Engineer: What stands out on this target, a DUF5655 domain-containing protein from Bacillota, is a tryptophan on a loop, right where a two-helix minibinder is modelled to sit. Here are the two sequences we start from.
Target: MGCFRMRKLNDKFITNLQAGELNCLLRTVKSDDTLCLELRDNYINVYYRGGNLLTIKQEGDRYIFYFDKHYCINNEGMWRSPDLASFTRIEDYISAFPLLKREMDHWFSKNQKLEREFQQLILRENNCSTIANDTDYFISDIEYANQENKSRFDMVGIKWSSTAAARKNVEAPSLALFELKYGDSAMTGAAGIVKHFIDIEKFVNSEKMISLYSEVTEQFNQKVSLGLMGSIDRKIKIDQSKKPEFIIICVNHKPASSTMKRELRMALETCPNLLNKIDIKMAESSLMGYGLYESCMLPLFEYINL
Starting binder: SRARRRLFEAFSHDYQHLVEQMSRRLRDIMILVEYSDKKGGSLEEVLEAIKIFFDFYGDRFSQFVKQYRSALKRLR

Predicted structure:
Amino acid sequence: MGCFRMRKLNDKFITNLQAGELNCLLRTVKSDDTLCLELRDNYINVYYRGGNLLTIKQEGDRYIFYFDKHYCINNEGMWRSPDLASFTRIEDYISAFPLLKREMDHWFSKNQKLEREFQQLILRENNCSTIANDTDYFISDIEYANQENKSRFDMVGIKWSSTAAARKNVEAPSLALFELKYGDSAMTGAAGIVKHFIDIEKFVNSEKMISLYSEVTEQFNQKVSLGLMGSIDRKIKIDQSKKPEFIIICVNHKPASSTMKRELRMALETCPNLLNKIDIKMAESSLMGYGLYESCMLPLFEYINL
Amino acid sequence: SRARRRLFEAFSHDYQHLVEQMSRRLRDIMILVEYSDKKGGSLEEVLEAIKIFFDFYGDRFSQFVKQYRSALKRLR
Repeated sequence: MGCFRMRKLNDKFITNLQAGELNCLLRTVKSDDTLCLELRDNYINVYYRGGNLLTIKQEGDRYIFYFDKHYCINNEGMWRSPDLASFTRIEDYISAFPLLKREMDHWFSKNQKLEREFQQLILRENNCSTIANDTDYFISDIEYANQENKSRFDMVGIKWSSTAAARKNVEAPSLALFELKYGDSAMTGAAGIVKHFIDIEKFVNSEKMISLYSEVTEQFNQKVSLGLMGSIDRKIKIDQSKKPEFIIICVNHKPASSTMKRELRMALETCPNLLNKIDIKMAESSLMGYGLYESCMLPLFEYINL
Repeated sequence: SRARRRLFEAFSHDYQHLVEQMSRRLRDIMILVEYSDKKGGSLEEVLEAIKIFFDFYGDRFSQFVKQYRSALKRLR
């Protein structure tokens, strides 16, 4: 009865990425710092600069490959677009990535996706970079959406202290939820901080938290099996007795901190009991990426009182 | 002090990340040069890719500098 669809792959899909017909794509993504491979409901997306470079869906015994032609619309004879109709194998798409990235770069020069691009930069820094084993968080999904309750988070993942004791002997990881804020334009209104607190309060009070724990666990464990989570080589269970963390990441923070502090105070006044259920932290990040270290974050009350 | 050391460590990590991303994209552009030459593509196609690249990373480096200058001011 409680059928729950998750952003994960079936075993055959995982095996084909590990050692089968899709392995060349996995190797390509691992060697290309501009790409992220993300899990969906029995399909994958490979992201580049906040856009979708390649979708791979399983249909029966075959895989369907897709690049969205909308990135090519404004080319207007500037160059010859790739002949996508001639692409039949995964290798055709991989060899064309420089051309497809050119189409996307041209599109982005007129249609910036800075928040999405930064989500992908943070993910790569903490999951796949040379410092990934030294940071305290791993990202299991970006652009997270849950069909059942329509909840949305910019990113979801785990907190797992980078100490040897935590990772080998003593502590299970806990749940982490992330929201990115780019400048002042995302602080008020329908996409603002107050709205996010209301949505999170509804979510953490719902039975849907159980499905979120399961989904993040499955996503993390599948990414580990693909070698997409630092040097982690074992499956996890999330410690549901620990409060989840909600981390607001301030990206390219040009606005005066007084606007942010005012909105945070309003949000806390609107949701006065939220901190009983979730720990809220502030992180300031660079434009190009940010290692998520617990020691670099400020608890909500400390940030507001600066 | 420890605050200045922490800031320098963040700068070093962010700078390395920026350089690594840019280096990958420069390699992609080199592949485009080879592809355009081999397939009879125009120099204009390559020049536009280079322009878009430098426009993008120019903005990134400008923001990087502004961010760390602002952080330094807060440390005095």

Analyst: That tryptophan is the target's Trp79, with Met78 and Arg80 beside it. Elsewhere the site offers acids (Asp32, Asp33, Asp105, Glu117), bases (Arg49, Lys101, Arg102) and a greasy patch at Leu287 and Met288. Nothing here was measured in a lab: the structures and the binding outcomes are all computed predictions.

Engineer: The first variant carries three mutations: Arg24 to Ser in the binder's helix 1, and Gln63 to Met and Phe64 to Leu in helix 2. Is binding to the target preserved, improved, or reduced?

Analyst: Improved, and by a large predicted margin, so this becomes the current lead. Arg24 has a salt bridge with the target's Asp32 and a hydrogen bond to the backbone of Ser31; Ser24 keeps only a hydrogen bond to Asp32. Met63 still packs against Leu287, as Gln63 does, and Leu64 joins it there, where Phe64 has no steady contact. The extra greasy contact may outweigh the lost charge pairing, but the three mutations aren't separated.

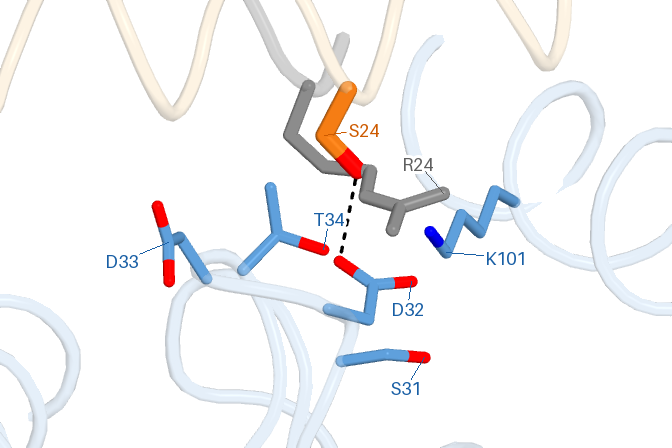
Arg24 to Ser near the target's Ser31, Asp32, Asp33, Thr34 and Lys101, with the old side chain in gray, the new one in orange and the target's residues in blue. Throughout, dashed lines are the polar contacts of just the one model drawn; the description keeps to bonds found in a majority of the models.

Engineer: Next, four mutations in helix 1: Glu9 to Gln, Asp14 to Thr, Glu20 to Asp and Leu32 to Ala. Is this variant worse at binding than the current lead?

Analyst: No, it is predicted to be equivalent, so the lead stays as it is. Asp14 gives up a hydrogen bond to Ser286 and packing on Met288, while Thr14 rests on Tyr290. Position 9 matters little to the contacts either way. Asp20 is still an acid near the target's Asp33, so that repulsion probably remains. Ala32 keeps Arg102 but loses Leu99. The binder's His13 gains a hydrogen bond to Glu125, which may offset some of the losses.

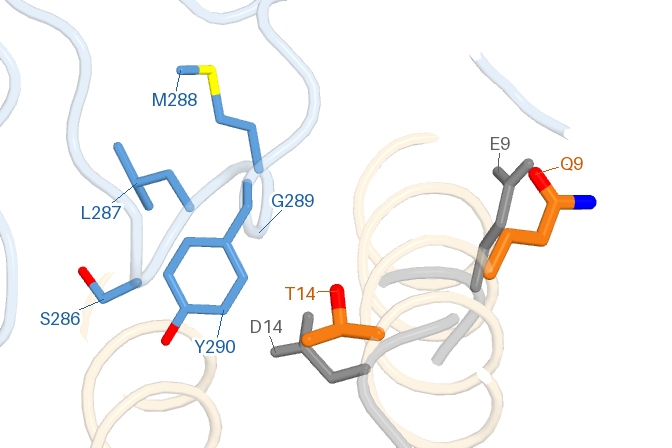
Asp14 to Thr and Glu9 to Gln near the target's Ser286, Leu287, Met288, Gly289 and Tyr290.

Engineer: Helix 1 again: Asp14 to Gly, Glu20 to Arg, Gln21 to Leu, and Leu32 to Ala once more. Would that hurt the binder's grip on the target?

Analyst: No, the prediction is a plain improvement, and this variant becomes the current lead. Glu20 sits near Asp33 with the same charge; Arg20 forms a salt bridge with it. Leu21 loses Gln21's hydrogen bond to the Asp33 backbone but still packs on Asp33 and Thr34. Gly14 hardly reaches the target, and Ala32 keeps only Arg102. Turning repulsion into attraction at position 20 is a likely contributor, though the mutations come as a set.

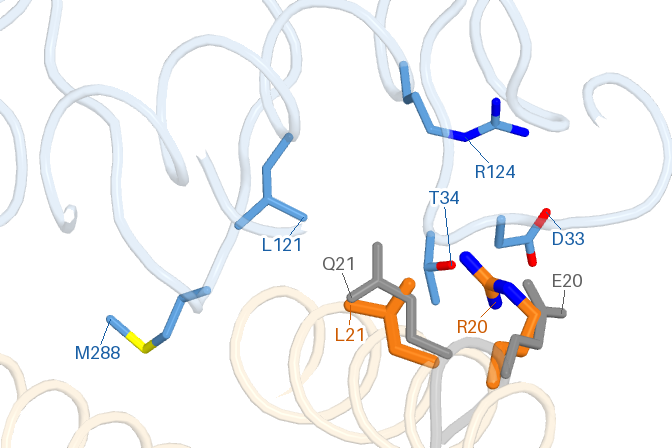
Gln21 to Leu and Glu20 to Arg near the target's Asp33, Thr34, Leu121, Arg124 and Met288.

Engineer: Now Leu7 to Lys, Ile31 to Phe and Tyr35 to Met in helix 1, with Arg60 to Asn in helix 2. Would this be an affinity-maturing change?

Analyst: No, it is predicted to erode affinity badly, and the lead is unchanged. In the lead, Leu7 packs on Met288, Ile31 on Pro98 and Tyr35 on Leu99, while Arg60 has a salt bridge with Glu117. The model can't place the new variant with confidence, so there are no new contacts to compare. Putting a charge at Leu7's greasy spot and removing one beside Glu117 are both plausible causes.

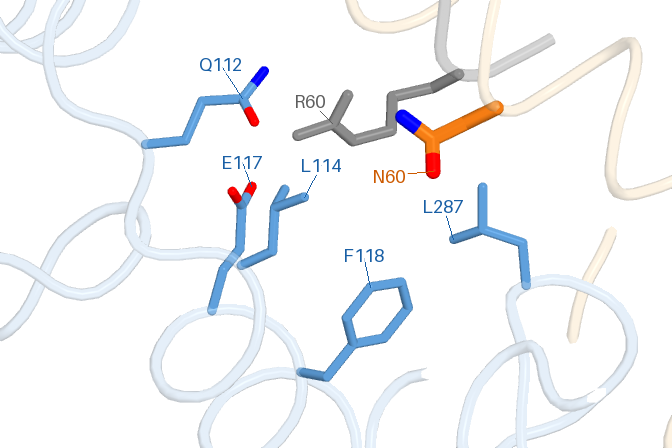
Arg60 to Asn near the target's Gln112, Leu114, Glu117, Phe118 and Leu287.

Engineer: Leu21 to Phe in helix 1, plus Glu45 to Gly and Phe56 to Leu in helix 2. Does that help or hurt?

Analyst: It hurts, with a large predicted loss, so the lead holds. Glu45 packs on Trp79, hydrogen-bonds to the Arg80 backbone and has a salt bridge with Arg102; Gly45 has no side chain to do any of that. Leu56 keeps Phe56's contact with Arg49 but loses Glu117. Phe21 trades Asp33 for Arg49 and still touches Thr34. Losing the acid at 45 looks costly, but it isn't tested alone.

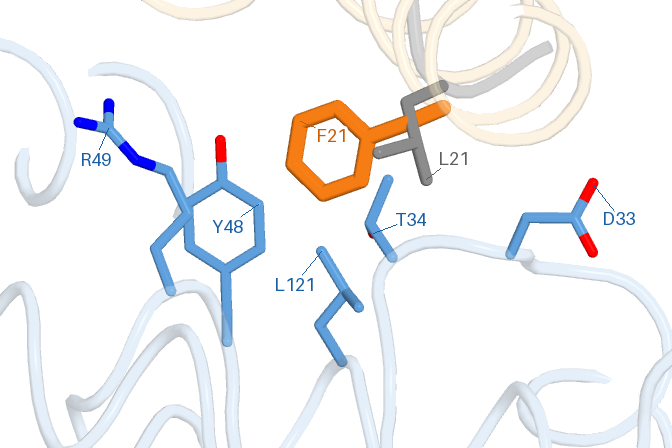
Leu21 to Phe near the target's Asp33, Thr34, Tyr48, Arg49 and Leu121.

Engineer: Ser24 to Ala and Arg27 to Tyr in helix 1, Phe56 to Trp and Arg74 to Asp in helix 2. Would you keep this variant or drop it?

Analyst: Drop it; predicted binding is plainly worse. Ala24 can't make Ser24's hydrogen bond to Asp32. Trp56 is bigger than Phe56, yet it touches Arg49 and not Glu117. Position 27 has no steady contact before or after. Arg74 sits near Lys254, a like charge, and Asp74 reaches nothing. The lost polar contact at 24 may contribute, but the blame can't be divided.

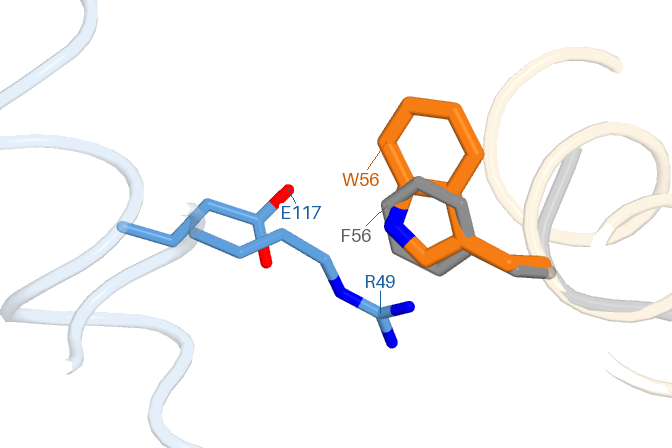
Phe56 to Trp near the target's Arg49 and Glu117.

Engineer: Phe11 to Met and Ala32 to Gln in helix 1, Ile52 to Val and Arg74 to Val in helix 2. Is binding preserved, improved, or reduced?

Analyst: Reduced, by a wide predicted margin; the lead stands. Locally, Gln32 looks good: it hydrogen-bonds to the Pro98 backbone and packs on Pro98, Leu99 and Arg102, where Ala32 touches only Arg102. Val74 finds Pro255, Met11 finds nothing steady, and the smaller Val52 keeps Asp105 but loses His106. The whole binder shifts, though, and Leu7 leaves Met288. Gains at one spot apparently don't make up for that.

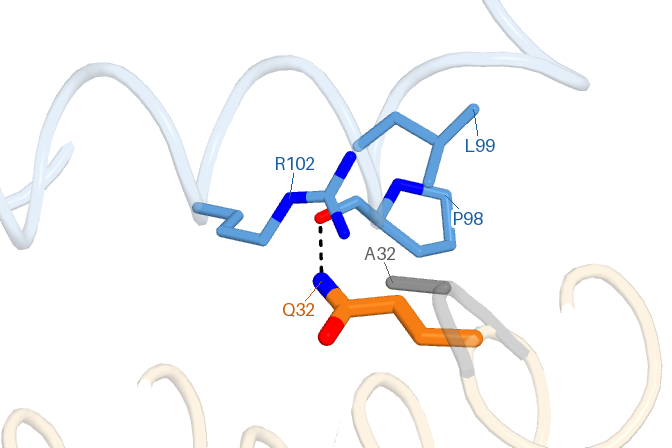
Ala32 to Gln near the target's Pro98, Leu99 and Arg102.

Engineer: Two neighbors in helix 2: Glu48 to Ala and Ala49 to Gln. Is this variant worse than the current lead?

Analyst: No, it is predicted to be better, and it takes over as the current lead. Glu48 packs on Met78 and Trp79, which Ala48 only grazes. Ala49 touches Arg102, while Gln49 packs on both Trp79 and Arg102 and hydrogen-bonds to Arg102. Glu45's salt bridge with Arg102 disappears. Gln49's longer, polar side chain probably helps, though the pair isn't split.

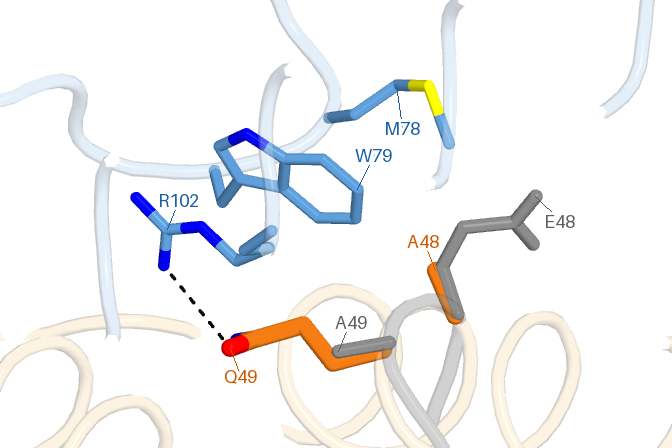
Ala49 to Gln and Glu48 to Ala near the target's Met78, Trp79 and Arg102.

Engineer: Ala10 to Leu and Tyr35 to Asn in helix 1, with Phe56 to Pro in helix 2. Would that hurt the grip?

Analyst: Yes, it is expected to weaken binding severely, so the lead remains. Leu10 packs on Tyr293 and Cys296 instead of Met288. Asn35 loses Tyr35's packing on Arg80 and nearly all of it on Leu99. Pro56 barely meets Arg49 and misses Glu117. The binder also shifts. Proline fits poorly inside a helix, which is one likely cause among three mutations.

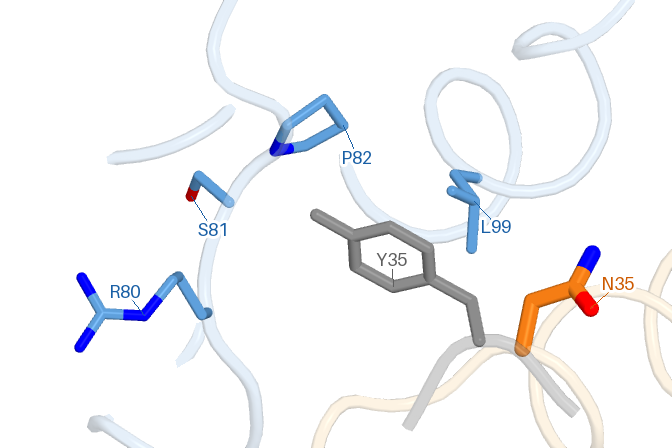
Tyr35 to Asn near the target's Arg80, Ser81, Pro82 and Leu99.

Engineer: Met22 to Ala and Lys39 to Gln in helix 1, Gln67 to Glu in helix 2. Would this be considered affinity-maturing?

Analyst: No, predicted affinity stays flat, and the lead is kept. Met22 and Ala22 both lack steady contacts. Lys39's backbone hydrogen bond to Arg80 is lost. Gln67 hydrogen-bonds to Asn252 and to the backbones of Asn252 and Leu287, and it packs on Leu287; Glu67 only packs on Asn252. The contacts don't explain why losing so much costs so little.

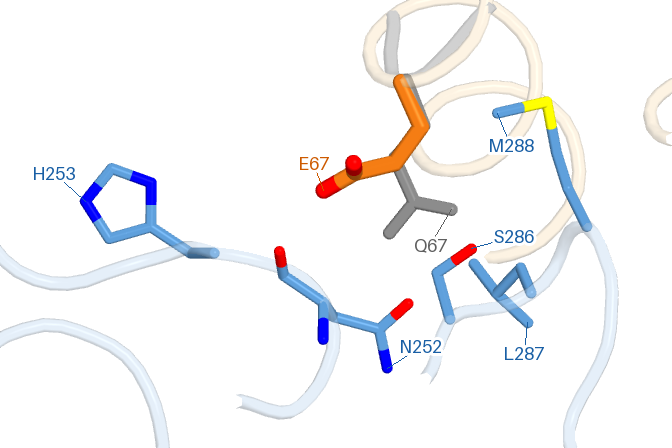
Gln67 to Glu near the target's Asn252, His253, Ser286, Leu287 and Met288.

Engineer: Gln67 to Glu again, now with His17 to Lys and Ile31 to Val in helix 1. Does it help or hurt?

Analyst: Neither; the model sees no real change, and the lead stays put. Lys17 swaps His17's packing on Tyr290 for a salt bridge with Glu125. Val31 still packs on Pro98. Glu67 again loses the hydrogen bonds, touching Asn252 and Ser286. Elsewhere, His13 lets go of Glu125 and Ser24 of Asp32. The new charge pair at 17 may balance those losses.

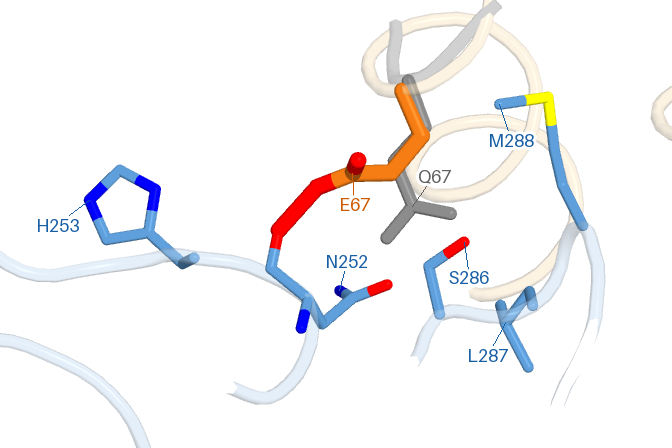
Gln67 to Glu, in the variant with His17 to Lys and Ile31 to Val, near the target's Asn252, His253, Ser286, Leu287 and Met288.

Engineer: Leu7 to Met in helix 1 and Tyr68 to Val in helix 2. Keep it or drop it?

Analyst: Drop it; predicted binding plainly suffers. Leu7 and Tyr68 both pack on Met288. Met7 only skims Ser286 and Leu287, and Val68 reaches nothing. Met63 and Leu64 also come away from Leu287. Valine is probably too small to cover what tyrosine covers, but either mutation could be responsible.

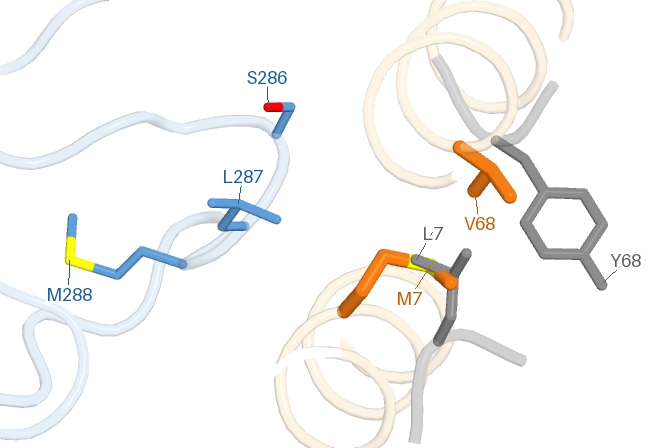
Leu7 to Met and Tyr68 to Val near the target's Ser286, Leu287 and Met288.

Engineer: Arg25 to Lys and Asp28 to Glu in helix 1, then Ala48 to Tyr and Met63 to Gln in helix 2. Is binding preserved, improved, or reduced?

Analyst: Reduced, and heavily, by prediction; the lead is unchanged. Arg25 has a salt bridge with Asp105 and a hydrogen bond to the target's Tyr48, and Asp28 pairs with Lys101. Met63 packs on Leu287, and Ala48 has only marginal contact. The new variant has no trustworthy modelled pose. Charge is conserved at 25 and 28, so charge alone may not be enough there, but the other two mutations could equally be at fault.

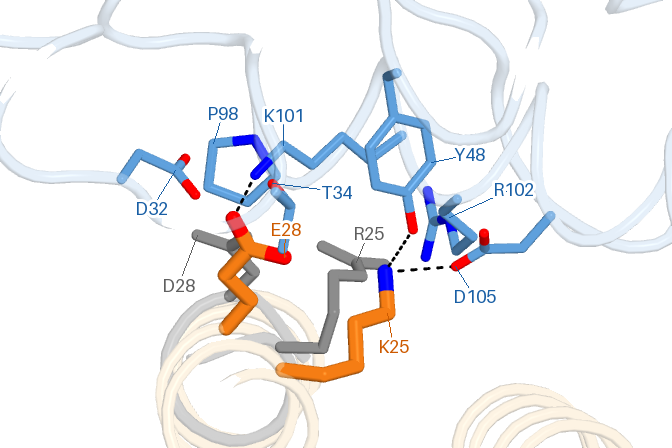
Arg25 to Lys and Asp28 to Glu near the target's Asp32, Thr34, Tyr48, Pro98, Lys101, Arg102 and Asp105.

Engineer: Ala10 to Leu and Ser36 to Leu in helix 1, with Gln67 to Leu in helix 2. Is this variant worse than the current lead?

Analyst: Yes, it is predicted to be far worse, so the lead survives. Leu10 keeps Met288 and adds Leu287, Tyr293 and Cys296, but the binder shifts and Leu7 loses Met288. Leu67 drops all of Gln67's hydrogen bonds and packs on Ser286. Position 36 is marginal either way. The bulk at 10 may be displacing the helix despite its extra contacts.

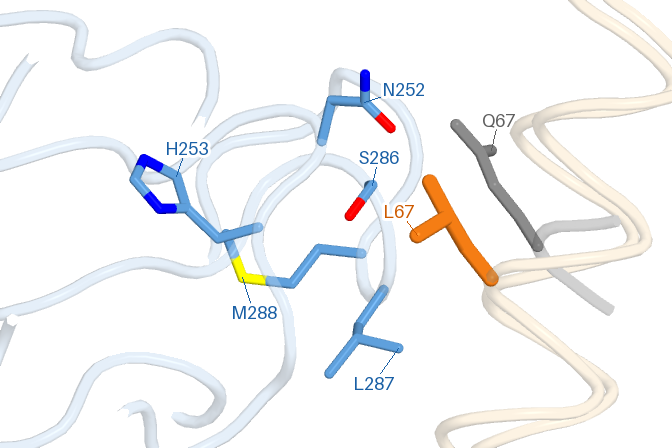
Gln67 to Leu near the target's Asn252, His253, Ser286, Leu287 and Met288.

Engineer: Ala10 to Arg, Gly14 to Asp and Arg25 to Ser in helix 1, plus Phe56 to Arg in helix 2. Would it hurt the binder's grip?

Analyst: Yes, the prediction is plainly weaker binding, and the lead stays. Arg10 moves from Met288 to Tyr293, and Asp14 packs on Tyr290. Ser25 loses Tyr48, Lys101 and Asp105. Arg56 picks up Tyr48 and Asp105 and pairs with Glu117, but it sits against Arg49, a like charge. The binder shifts again. That repulsion may be part of the cost.

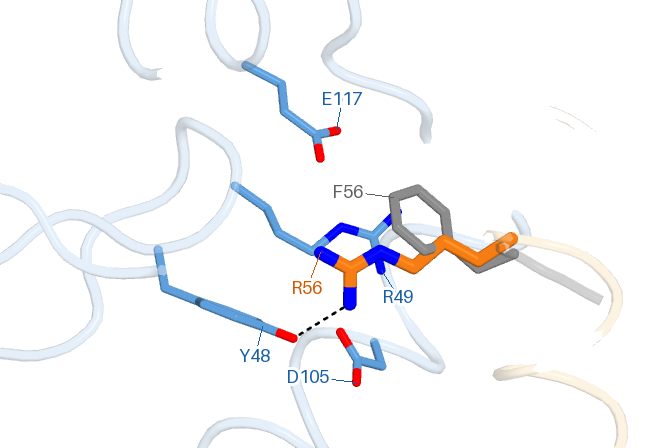
Phe56 to Arg near the target's Tyr48, Arg49, Asp105 and Glu117.

Engineer: So which design is best overall?

Analyst: The one with Glu48 to Ala and Gln49, built on the two earlier improvements. It is predicted to bind far better than the start, with a confident modelled interface.
Best design: SRARRRLFEAFSHGYQHLVRLMSSRLRDIMIAVEYSDKKGGSLEEVLAQIKIFFDFYGDRFSMLVKQYRSALKRLR

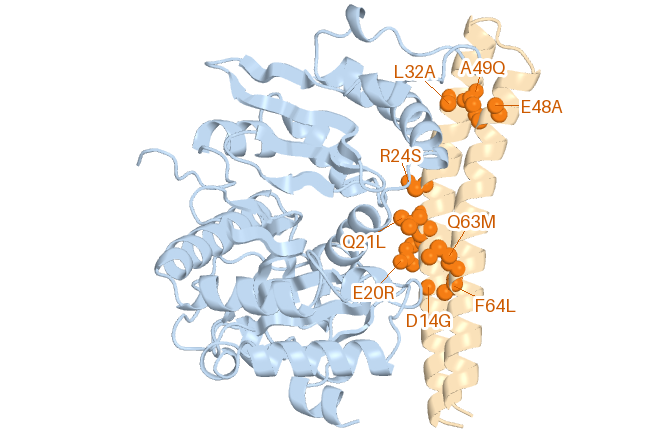
The whole final complex, with the target in pale blue, the binder in pale orange and the side chains that differ from the start as orange spheres.

Engineer: What does this target want from a binder?

Analyst: The predictions favor greasy side chains over Leu287 and Met288: Leu7, Met63, Leu64 and Tyr68. Position 10 should stay small, since both Leu and Arg there appear only in losing variants. Along helix 1, the favored pattern is a base at 20 facing Asp33, a small hydroxyl at 24 for Asp32, Arg25 for Tyr48 and Asp105, and Asp28 for Lys101. In helix 2, Glu45 and Gln49 serve the stretch around Trp79, Arg80 and Arg102, and Arg60 answers Glu117. Phe56 looks hard to replace: Leu, Trp, Pro and Arg all lose, though always with other mutations.

Some positions look forgiving. Val at 31, Lys at 17 and Glu at 67 all sit in variants that hold steady, while Leu at 67 appears in one that fails. Things to avoid are acids facing Asp33, a charge at position 7, proline within helix 2, and bulk that shifts the whole binder. Most of these mutations were tested in groups, so each lesson is a lead to test singly.